The target is a STAS domain-containing protein from Micromonosporaceae.

Target sequence: MAFTGITRRAGDAVIGVDLAGELSGPDVVTLQTMIFEAIIEGSPDELIVDLGGVVFLGADGHRALVSGYVVAVEYGTTYRVVSARDQVLGTLRANQTSEMLADSRDLGALLLALLSRPAAGPA

Starting minibinder sequence: MGLFKFLKKVFSPEKARKILKVLEKALQEILEILEEAAEQGYDEETLEKKAEEFFEYVVGVPFGDEELYEEYKREFLEAAKKLIEEVKKKR

Predicted starting complex, target first:
């Protein structure tokens, strides 16, 4: 298994998802599924995705995290991705999504920010 | 609808409908932003590449059916391309 994840109540209106391992490859479907379910089933005020145990964030793992943000914003859930470090933090910064995933404002702001950067290339 | 069939591979029909509503709203917002950018003069090739990138962020990774995912992505990108072309024609 490339990663492990635990969903927990962190208060009446807060759900936490604690992740460890590598967020890449086919198991990312499970990650995306658990994030979506946490939002639509719990309707929490806040969802905290803790990357403290994550040692690698691949492109598909990154897409799953951003897709979680999209669903959260549309549901009115504050979405926080926390505890990224090393390669994981570098990946979030390289994709210019680190500040937005830490501060869930709105989808339009996300898309406008992404429109301004160059299209994804080899680098 | 293609996206609903895709979501039902993993989610119950009730959950799939909830997620579908959210994702379709987000995808429509993408089209609105691309339309505005086309009106502001962004070139068609750039907007088509961004449409694919934005789709992948909204829908994320395939839910166990990569063929349905690619089919729905193609349909969305065709819709985006037509929208951009219509805006460019009105110049």
């Amino acid at each position: 298994m490339a990663f492990t994840g635990i969903t927990r109540r962190a208060g009446d209106a807060v759900i936490g998802v604690d992740l460890a391992g590598e967020l890449s490859g086919p198991d990312v479907v499970t990650l995306q599924t658990m994030i979506f379910e946490a939002i639509i089933e719990g309707s929490p005020d806040e969802l905290i995705v803790d990357l403290g145990g994550v040692v690698f964030l691949g492109a598909d793992g990154h897409r799953a995290l951003v897709s979680g943000y999209v669903v959260a914003v549309e549901y009115g859930t504050t979405y926080r991705v926390v505890s990224a470090r090393d390669q994981v933090l570098g990946t979030l910064r390289a994709n210019q999504t680190s500040e937005m995933l830490a501060d869930s404002r709105d989808l339009g702001a996300l898309l406008l920010a992404l429109l301004s950067r160059p299209a994804a290339g080899p680098a | 609808m293609g996206l609903f069939k895709f979501l039902k591979k993993v989610f119950s029909p009730e959950k799939a409908r909830k997620i579908l509503k959210v994702l379709e709203k987000a995808l429509q917002e993408i089209l609105e932003i691309l339309e505005e950018a086309a009106e502001q003069g962004y070139d068609e090739e750039t907007l088509e590449k961004k449409a694919e990138e934005f789709f992948e962020y909204v829908v994320g990774v395939p839910f166990g059916d990569e063929e349905l995912y690619e089919e729905y992505k193609r349909e969305f990108l065709e819709a985006a391309k037509k929208l951009i072309e219509e805006v460019k024609k009105k110049r």

All structures and binding outcomes here were predicted by computation, and none was measured in an experiment.

## Round 1: Positions 25 and 56

With p.Lys25Arg + p.Glu56Asp, computed binding went down. Binder Arg25, in helix 2, kept the salt bridge that lysine had made with target Glu74. In helix 3, Asp56 formed a salt bridge with target Arg63, which glutamate had only grazed. These favorable-looking contacts did not explain the decline, and the starting design remained the baseline.

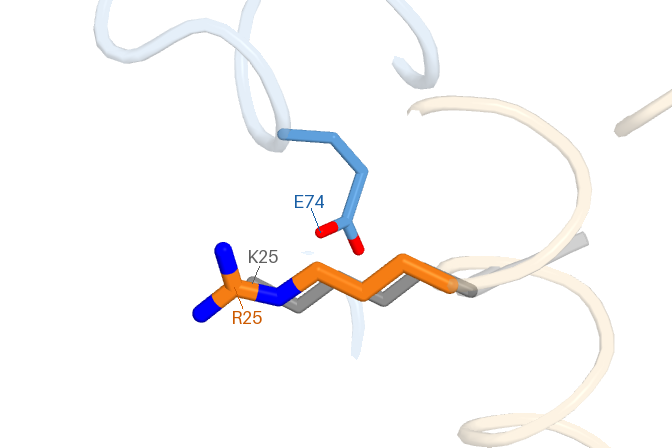
The p.Lys25Arg substitution beside target Glu74, with the old side chain in gray, the new one in orange and target residues in blue. Here and below, any dashes link polar atoms that lie close in one sampled model; some don't hold up in repeat predictions, and the text doesn't count them.

## Round 2: Positions 25 and 57

The pair p.Lys25Arg + p.Tyr57Leu left predicted binding about level. Binder Tyr57, in helix 3, had lain against target His62, Arg63, Val66 and Leu114 and hydrogen-bonded to Arg117. The smaller leucine kept only the Val66 contact and a backbone hydrogen bond with target Ser67, while binder Arg25 still paired with target Glu74. New contacts from helix 2 to target Gly108 and Leu112 may have compensated. Neither substitution was kept.

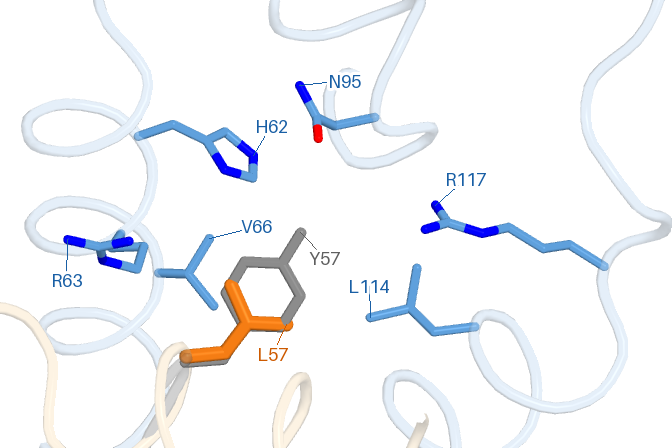
The p.Tyr57Leu substitution among target His62, Arg63, Val66, Leu114 and Arg117.

## Round 3: Position 23

The p.Leu23Val variant was a poorer predicted binder and was dropped. Binder Leu23 had just brushed target Val71, and valine made no lasting contact. So marginal a loss explained little, though valine's low helix propensity may have disadvantaged helix 2.

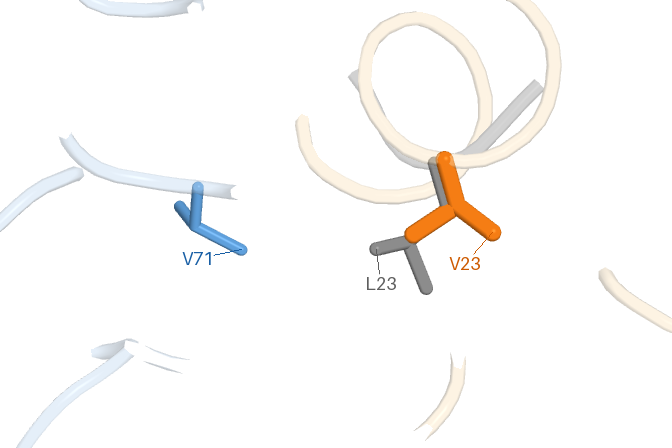
The p.Leu23Val substitution near target Val71.

## Round 4: Position 50

Computed binding was essentially unchanged by p.Lys50Val. In helix 3, binder Lys50 had touched target Leu115 and hydrogen-bonded to the backbone of Leu114 and Arg117, but it also sat near Arg117's positive charge. Valine gave up both the bonds and the repulsion for a nonpolar contact with target Leu114, plausibly an even trade. The baseline kept its lysine.

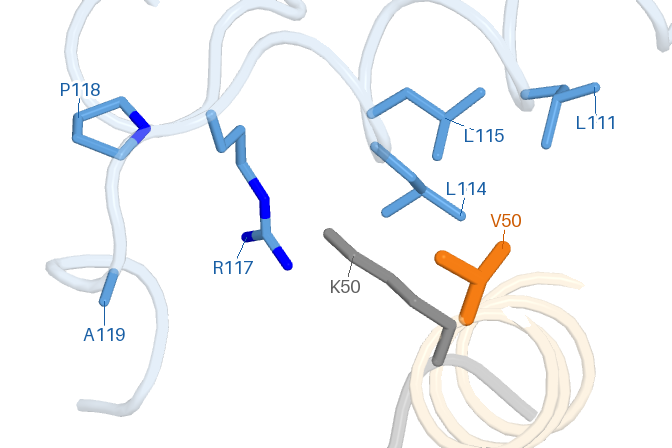
The p.Lys50Val substitution beside target Leu114, Leu115 and Arg117.

## Round 5: Positions 47 and 56

Together, p.Leu47Arg + p.Glu56Pro were expected to reduce affinity sharply. Binder Arg47 lost leucine's faint contact with target Leu115, and Pro56, like glutamate, only skimmed target Arg63. Binder Tyr57 also parted from target Leu114. Proline lacks the backbone hydrogen that helices rely on, so it may have distorted helix 3, but its effect could not be separated from arginine's. Both were discarded.

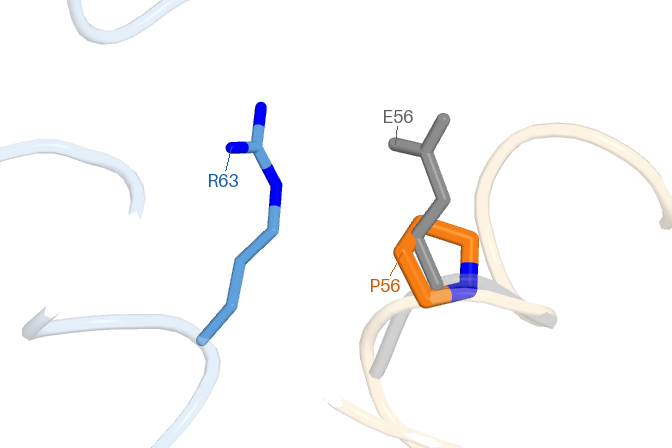
The p.Glu56Pro substitution near target Arg63.

## Round 6: Position 61

Substituting p.Val61Lys sent computed binding down. From the loop after helix 3, binder Val61 had nestled against target Val28, Val29, Gln32 and Asp60, with a backbone hydrogen bond to Gln32. Lysine lost that fit and made only glancing contacts with target Gln32, Asp60 and Arg63. This partly nonpolar site seemed to prefer a compact, uncharged side chain, and valine stayed.

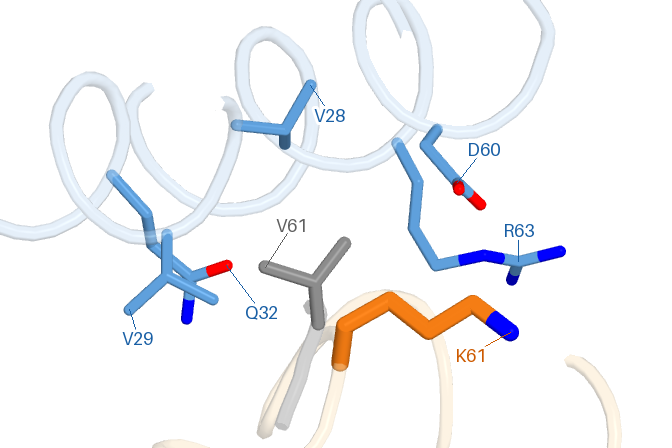
The p.Val61Lys substitution among target Val28, Val29, Gln32, Asp60 and Arg63.

## Round 7: Positions 11 and 30

A much poorer predicted binder came from p.Phe11Ala + p.Ile30Leu. Binder Phe11, in the loop after helix 1, had covered target Thr33, Phe36 and Glu37, none of which alanine held. In helix 2, Leu30 met target Leu111 more loosely than isoleucine had. Contacts from binder Val10, Lys15 and Tyr42 also fell away. Losing the aromatic ring was a plausible cause, although this pair could not establish it, and the baseline stood.

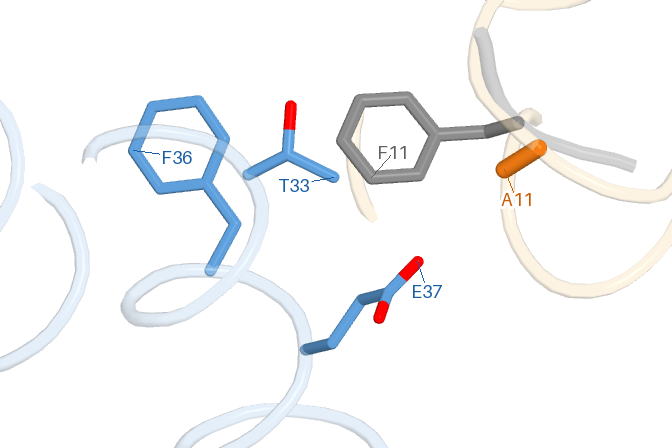
The p.Phe11Ala substitution opposite target Thr33, Phe36 and Glu37.

## Round 8: Positions 15 and 29

Computed binding fell with p.Lys15Met + p.Glu29Asp, both in helix 2. Binder Lys15 had formed salt bridges with target Glu37 and Glu41, and methionine lay against the same patch with no charge to offer. Binder Asp29 lost glutamate's contact with target Leu107 while staying close to the like-charged Glu74. Either loss could have mattered, and neither substitution was retained.

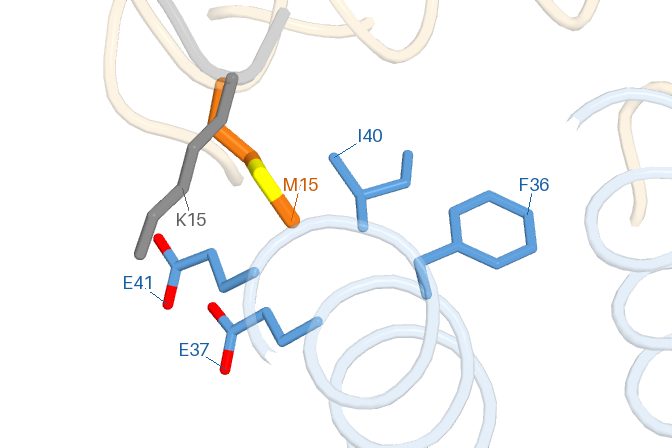
The p.Lys15Met substitution beside target Glu37, Ile40 and Glu41.

## Round 9: Positions 23 and 63

With p.Leu23Gln + p.Phe63Leu, computed binding went up. Binder Gln23 traded a faint contact with target Val71 for one with Phe36. In the loop after helix 3, binder Phe63 had rested against target Gln32, Thr33 and Phe36, whereas leucine only skimmed Val29 and Gln32. Binder Glu29 gained a hydrogen bond to the backbone of target Gly108, but other contacts were lost, so the improvement had no clear structural explanation. The pair entered the baseline together.

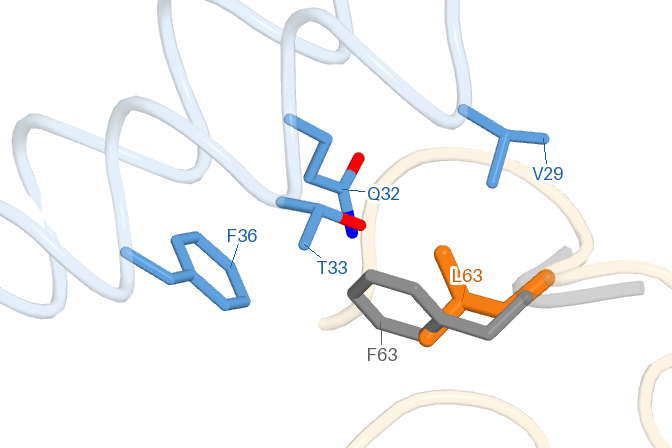
The p.Phe63Leu substitution near target Val29, Gln32, Thr33 and Phe36.

## Round 10: Position 11

On its own, p.Phe11Val was expected to reduce affinity. Valine lost the contact with target Phe36 and scarcely reached Thr33 and Glu37, while binder Lys15 slipped off target Ile40. Alongside the alanine variant of round 7, this suggested that the patch needed a large side chain to cover it. Phe11 stayed in the baseline.

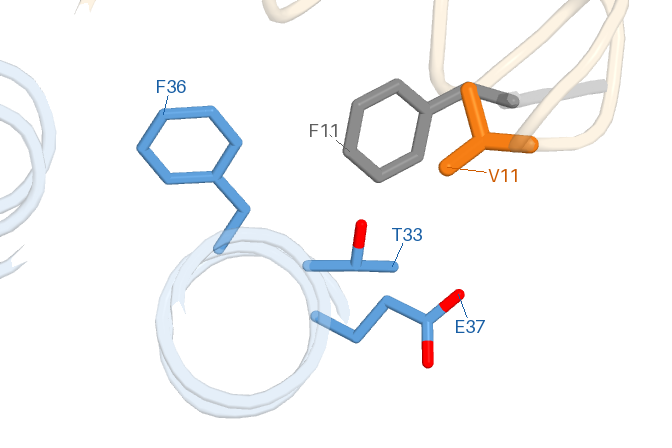
The p.Phe11Val substitution facing target Thr33, Phe36 and Glu37.

## Round 11: Position 30

The p.Ile30Ala variant was a better predicted binder and became the baseline. Binder Ile30 had by now only a light contact with target Leu111, yet the smaller alanine sat snugly against it. Binder Ala37 also reached target Leu115, Lys50 met target Leu114, and Glu53 formed a salt bridge with target Arg117. Removing bulk may have let the helices settle closer, outweighing contacts lost by binder Phe54 and Tyr57.

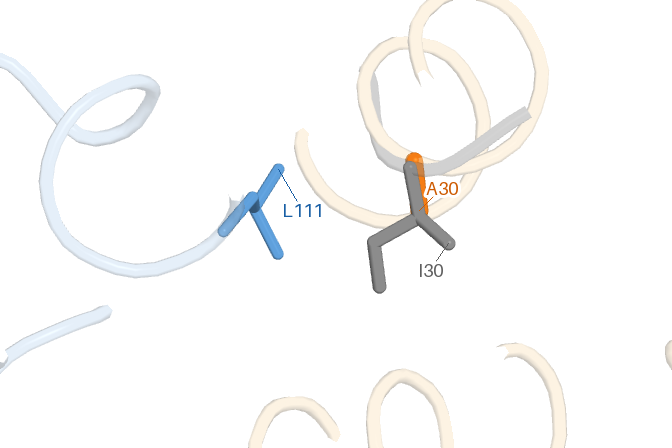
The p.Ile30Ala substitution next to target Leu111.

## Round 12: Positions 30 and 61

Computed binding dropped steeply with p.Ala30Leu + p.Val61Glu. The variant could not be placed reliably on the target, so its contacts were unknown. Judging from the baseline, leucine would have restored bulk against target Leu111, and glutamate would have put a negative charge beside target Val28, Val29 and the acidic Asp60. Both concerns fitted earlier rounds, and the pair was rejected.

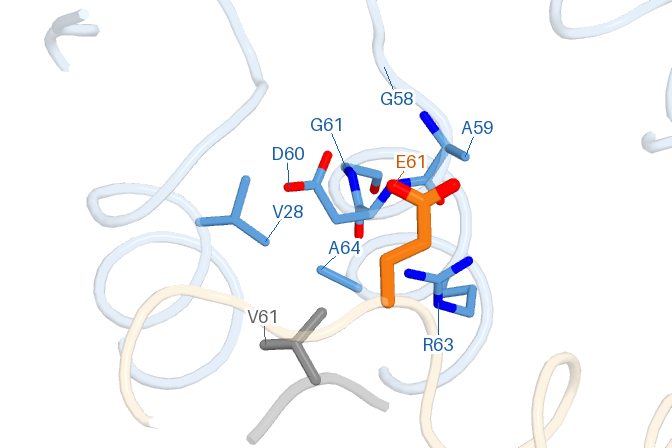
The p.Val61Glu substitution near target Val28, Asp60 and Arg63, with the variant laid onto the earlier design's pose.

## Round 13: Positions 37 and 58

The combination p.Ala37Glu + p.Val58Ala made a far poorer predicted binder. Binder Ala37, in helix 2, had fitted against target Leu115, which the larger, charged glutamate hardly met. In helix 3, valine had lightly touched target Ser67 and Val70, and Ala58 brushed only Val70. Binder Ala30 and Tyr42 also lost target Leu111 and Leu115, respectively, suggesting a loosened hold on the leucine-rich helix. The baseline was unchanged.

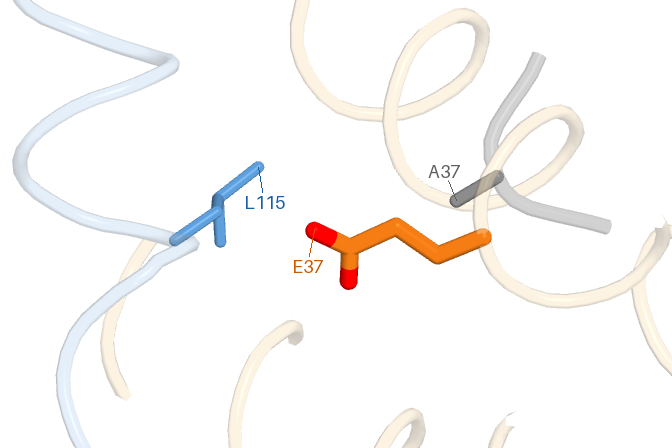
The p.Ala37Glu substitution next to target Leu115.

## Round 14: Positions 53 and 54

In helix 3, p.Glu53Arg + p.Phe54Trp were expected to reduce affinity greatly. Reversing the charge at binder position 53 replaced a salt bridge to target Arg117 with a faint contact to Asn95. Binder Trp54 kept phenylalanine's contacts with target Leu111 and Leu114 and added Leu115, but Ala30 lost target Leu111 and Tyr57 lost hydrogen bonds to target His62 and Arg117. Repulsion, crowding or both may have been responsible, and neither substitution was carried forward.

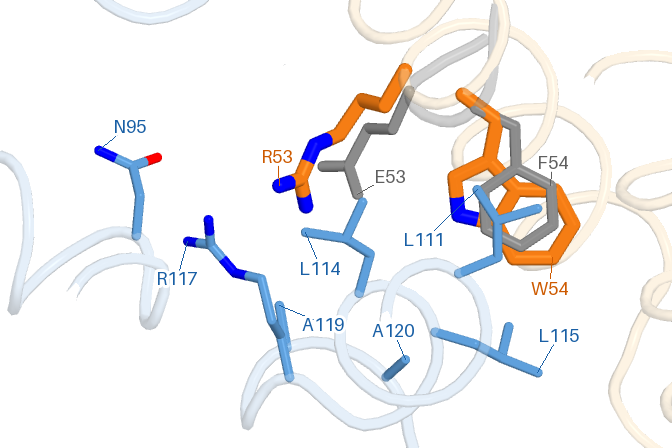
The p.Phe54Trp and p.Glu53Arg substitutions near target Asn95, Leu111, Leu114, Leu115 and Arg117.

## Round 15: Positions 33 and 58

After p.Ile33Tyr + p.Val58Glu, computed binding went far down, and no dependable arrangement of the complex emerged. In the baseline, binder Ile33 lay against target Leu111 and Leu112, while Val58 sat near target Ser67 and Val70. Tyrosine may have been too bulky for the leucines, or glutamate too polar beside Val70. Both were set aside.

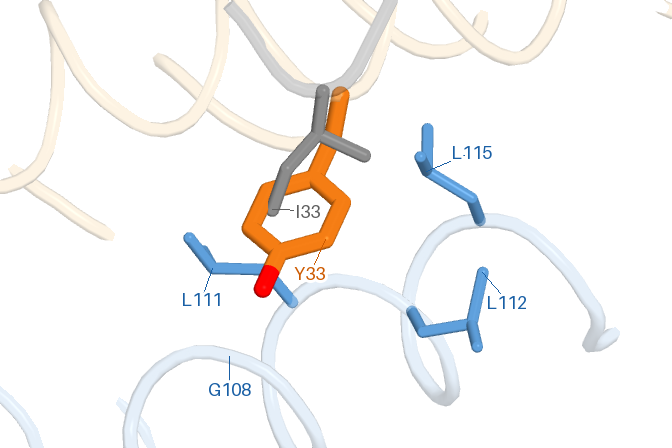
The p.Ile33Tyr substitution beside target Gly108, Leu111, Leu112 and Leu115.

## Round 16: Positions 22 and 88

The pair p.Val22Ala + p.Lys88Ile was expected to enhance affinity and formed the new baseline. In helix 2, binder Ala22 kept valine's contacts with target Val71 and Glu74 but gave up Val70. Nearby, binder Lys18 gained contacts with target Ile40 and Tyr75, including a backbone hydrogen bond to Tyr75. Alanine may have allowed a closer approach. Position 88, in helix 4, stayed clear of the target with either residue, though an indirect contribution remained possible.

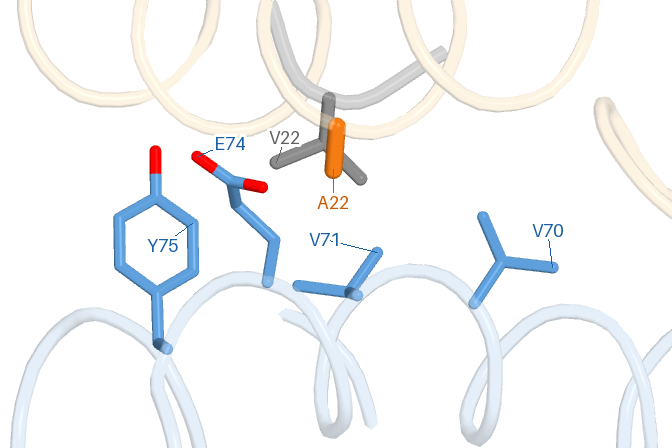
The p.Val22Ala substitution among target Val70, Val71, Glu74 and Tyr75.

## Round 17: Positions 30 and 37

Introducing p.Ala30Val + p.Ala37Trp gave a poorer predicted binder. Binder Val30 made weaker contact with target Leu111 than alanine had, and Trp37 left target Leu115 for the loop residues Arg117 and Pro118. Binder Tyr42 lost target Leu115 too. As in earlier rounds, larger residues seemed to fit this surface less well, and both alanines were retained.

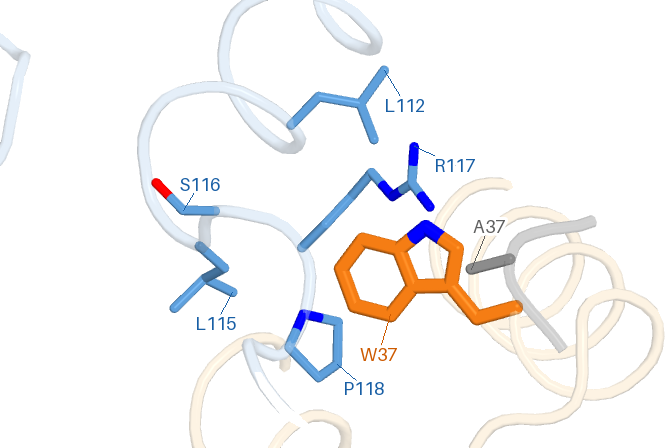
The p.Ala37Trp substitution near target Leu115, Arg117 and Pro118.

## The resulting design

The best design came from round 16 and carried p.Val22Ala + p.Leu23Gln + p.Ile30Ala + p.Phe63Leu + p.Lys88Ile. It was a far better predicted binder than the starting design, with a confidently modelled interface.

Final sequence: MGLFKFLKKVFSPEKARKILKAQEKALQEALEILEEAAEQGYDEETLEKKAEEFFEYVVGVPLGDEELYEEYKREFLEAAKKLIEEVIKKR

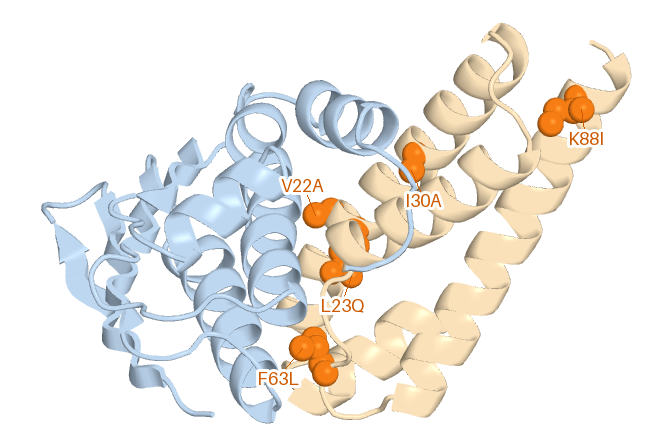
The final complex, with the target in pale blue, the binder in pale orange and side chains that differ from the start as orange spheres.

## What this target wants

The predictions favored a close, nonpolar fit against target Leu111, Leu114 and Leu115, supplied by small alanines at binder positions 30 and 37 alongside Ile33, Tyr42 and Phe54. Alanine also suited position 22, facing target Val71 and Glu74, though it was tested only in a pair. Elsewhere, the models preferred the large ring of binder Phe11 over target Thr33 and Phe36, and compact Val61 against target Val28 and Val29.

The favored designs also matched charges, with binder Lys15 facing target Glu37 and Glu41, Lys21 and Lys25 facing target Glu74, and Glu53 facing target Arg117. Binder Lys50 and Tyr57 made many contacts but appeared replaceable.

The predictions argued most directly against shrinking binder Phe11, putting lysine at 61 or valine at 23, and adding bulk at 30. Paired substitutions also cautioned against bulk at 33, 37 or 54, negative charge at 37, 58 or 61, lost or reversed charge at 15 or 53, and proline within helix 3.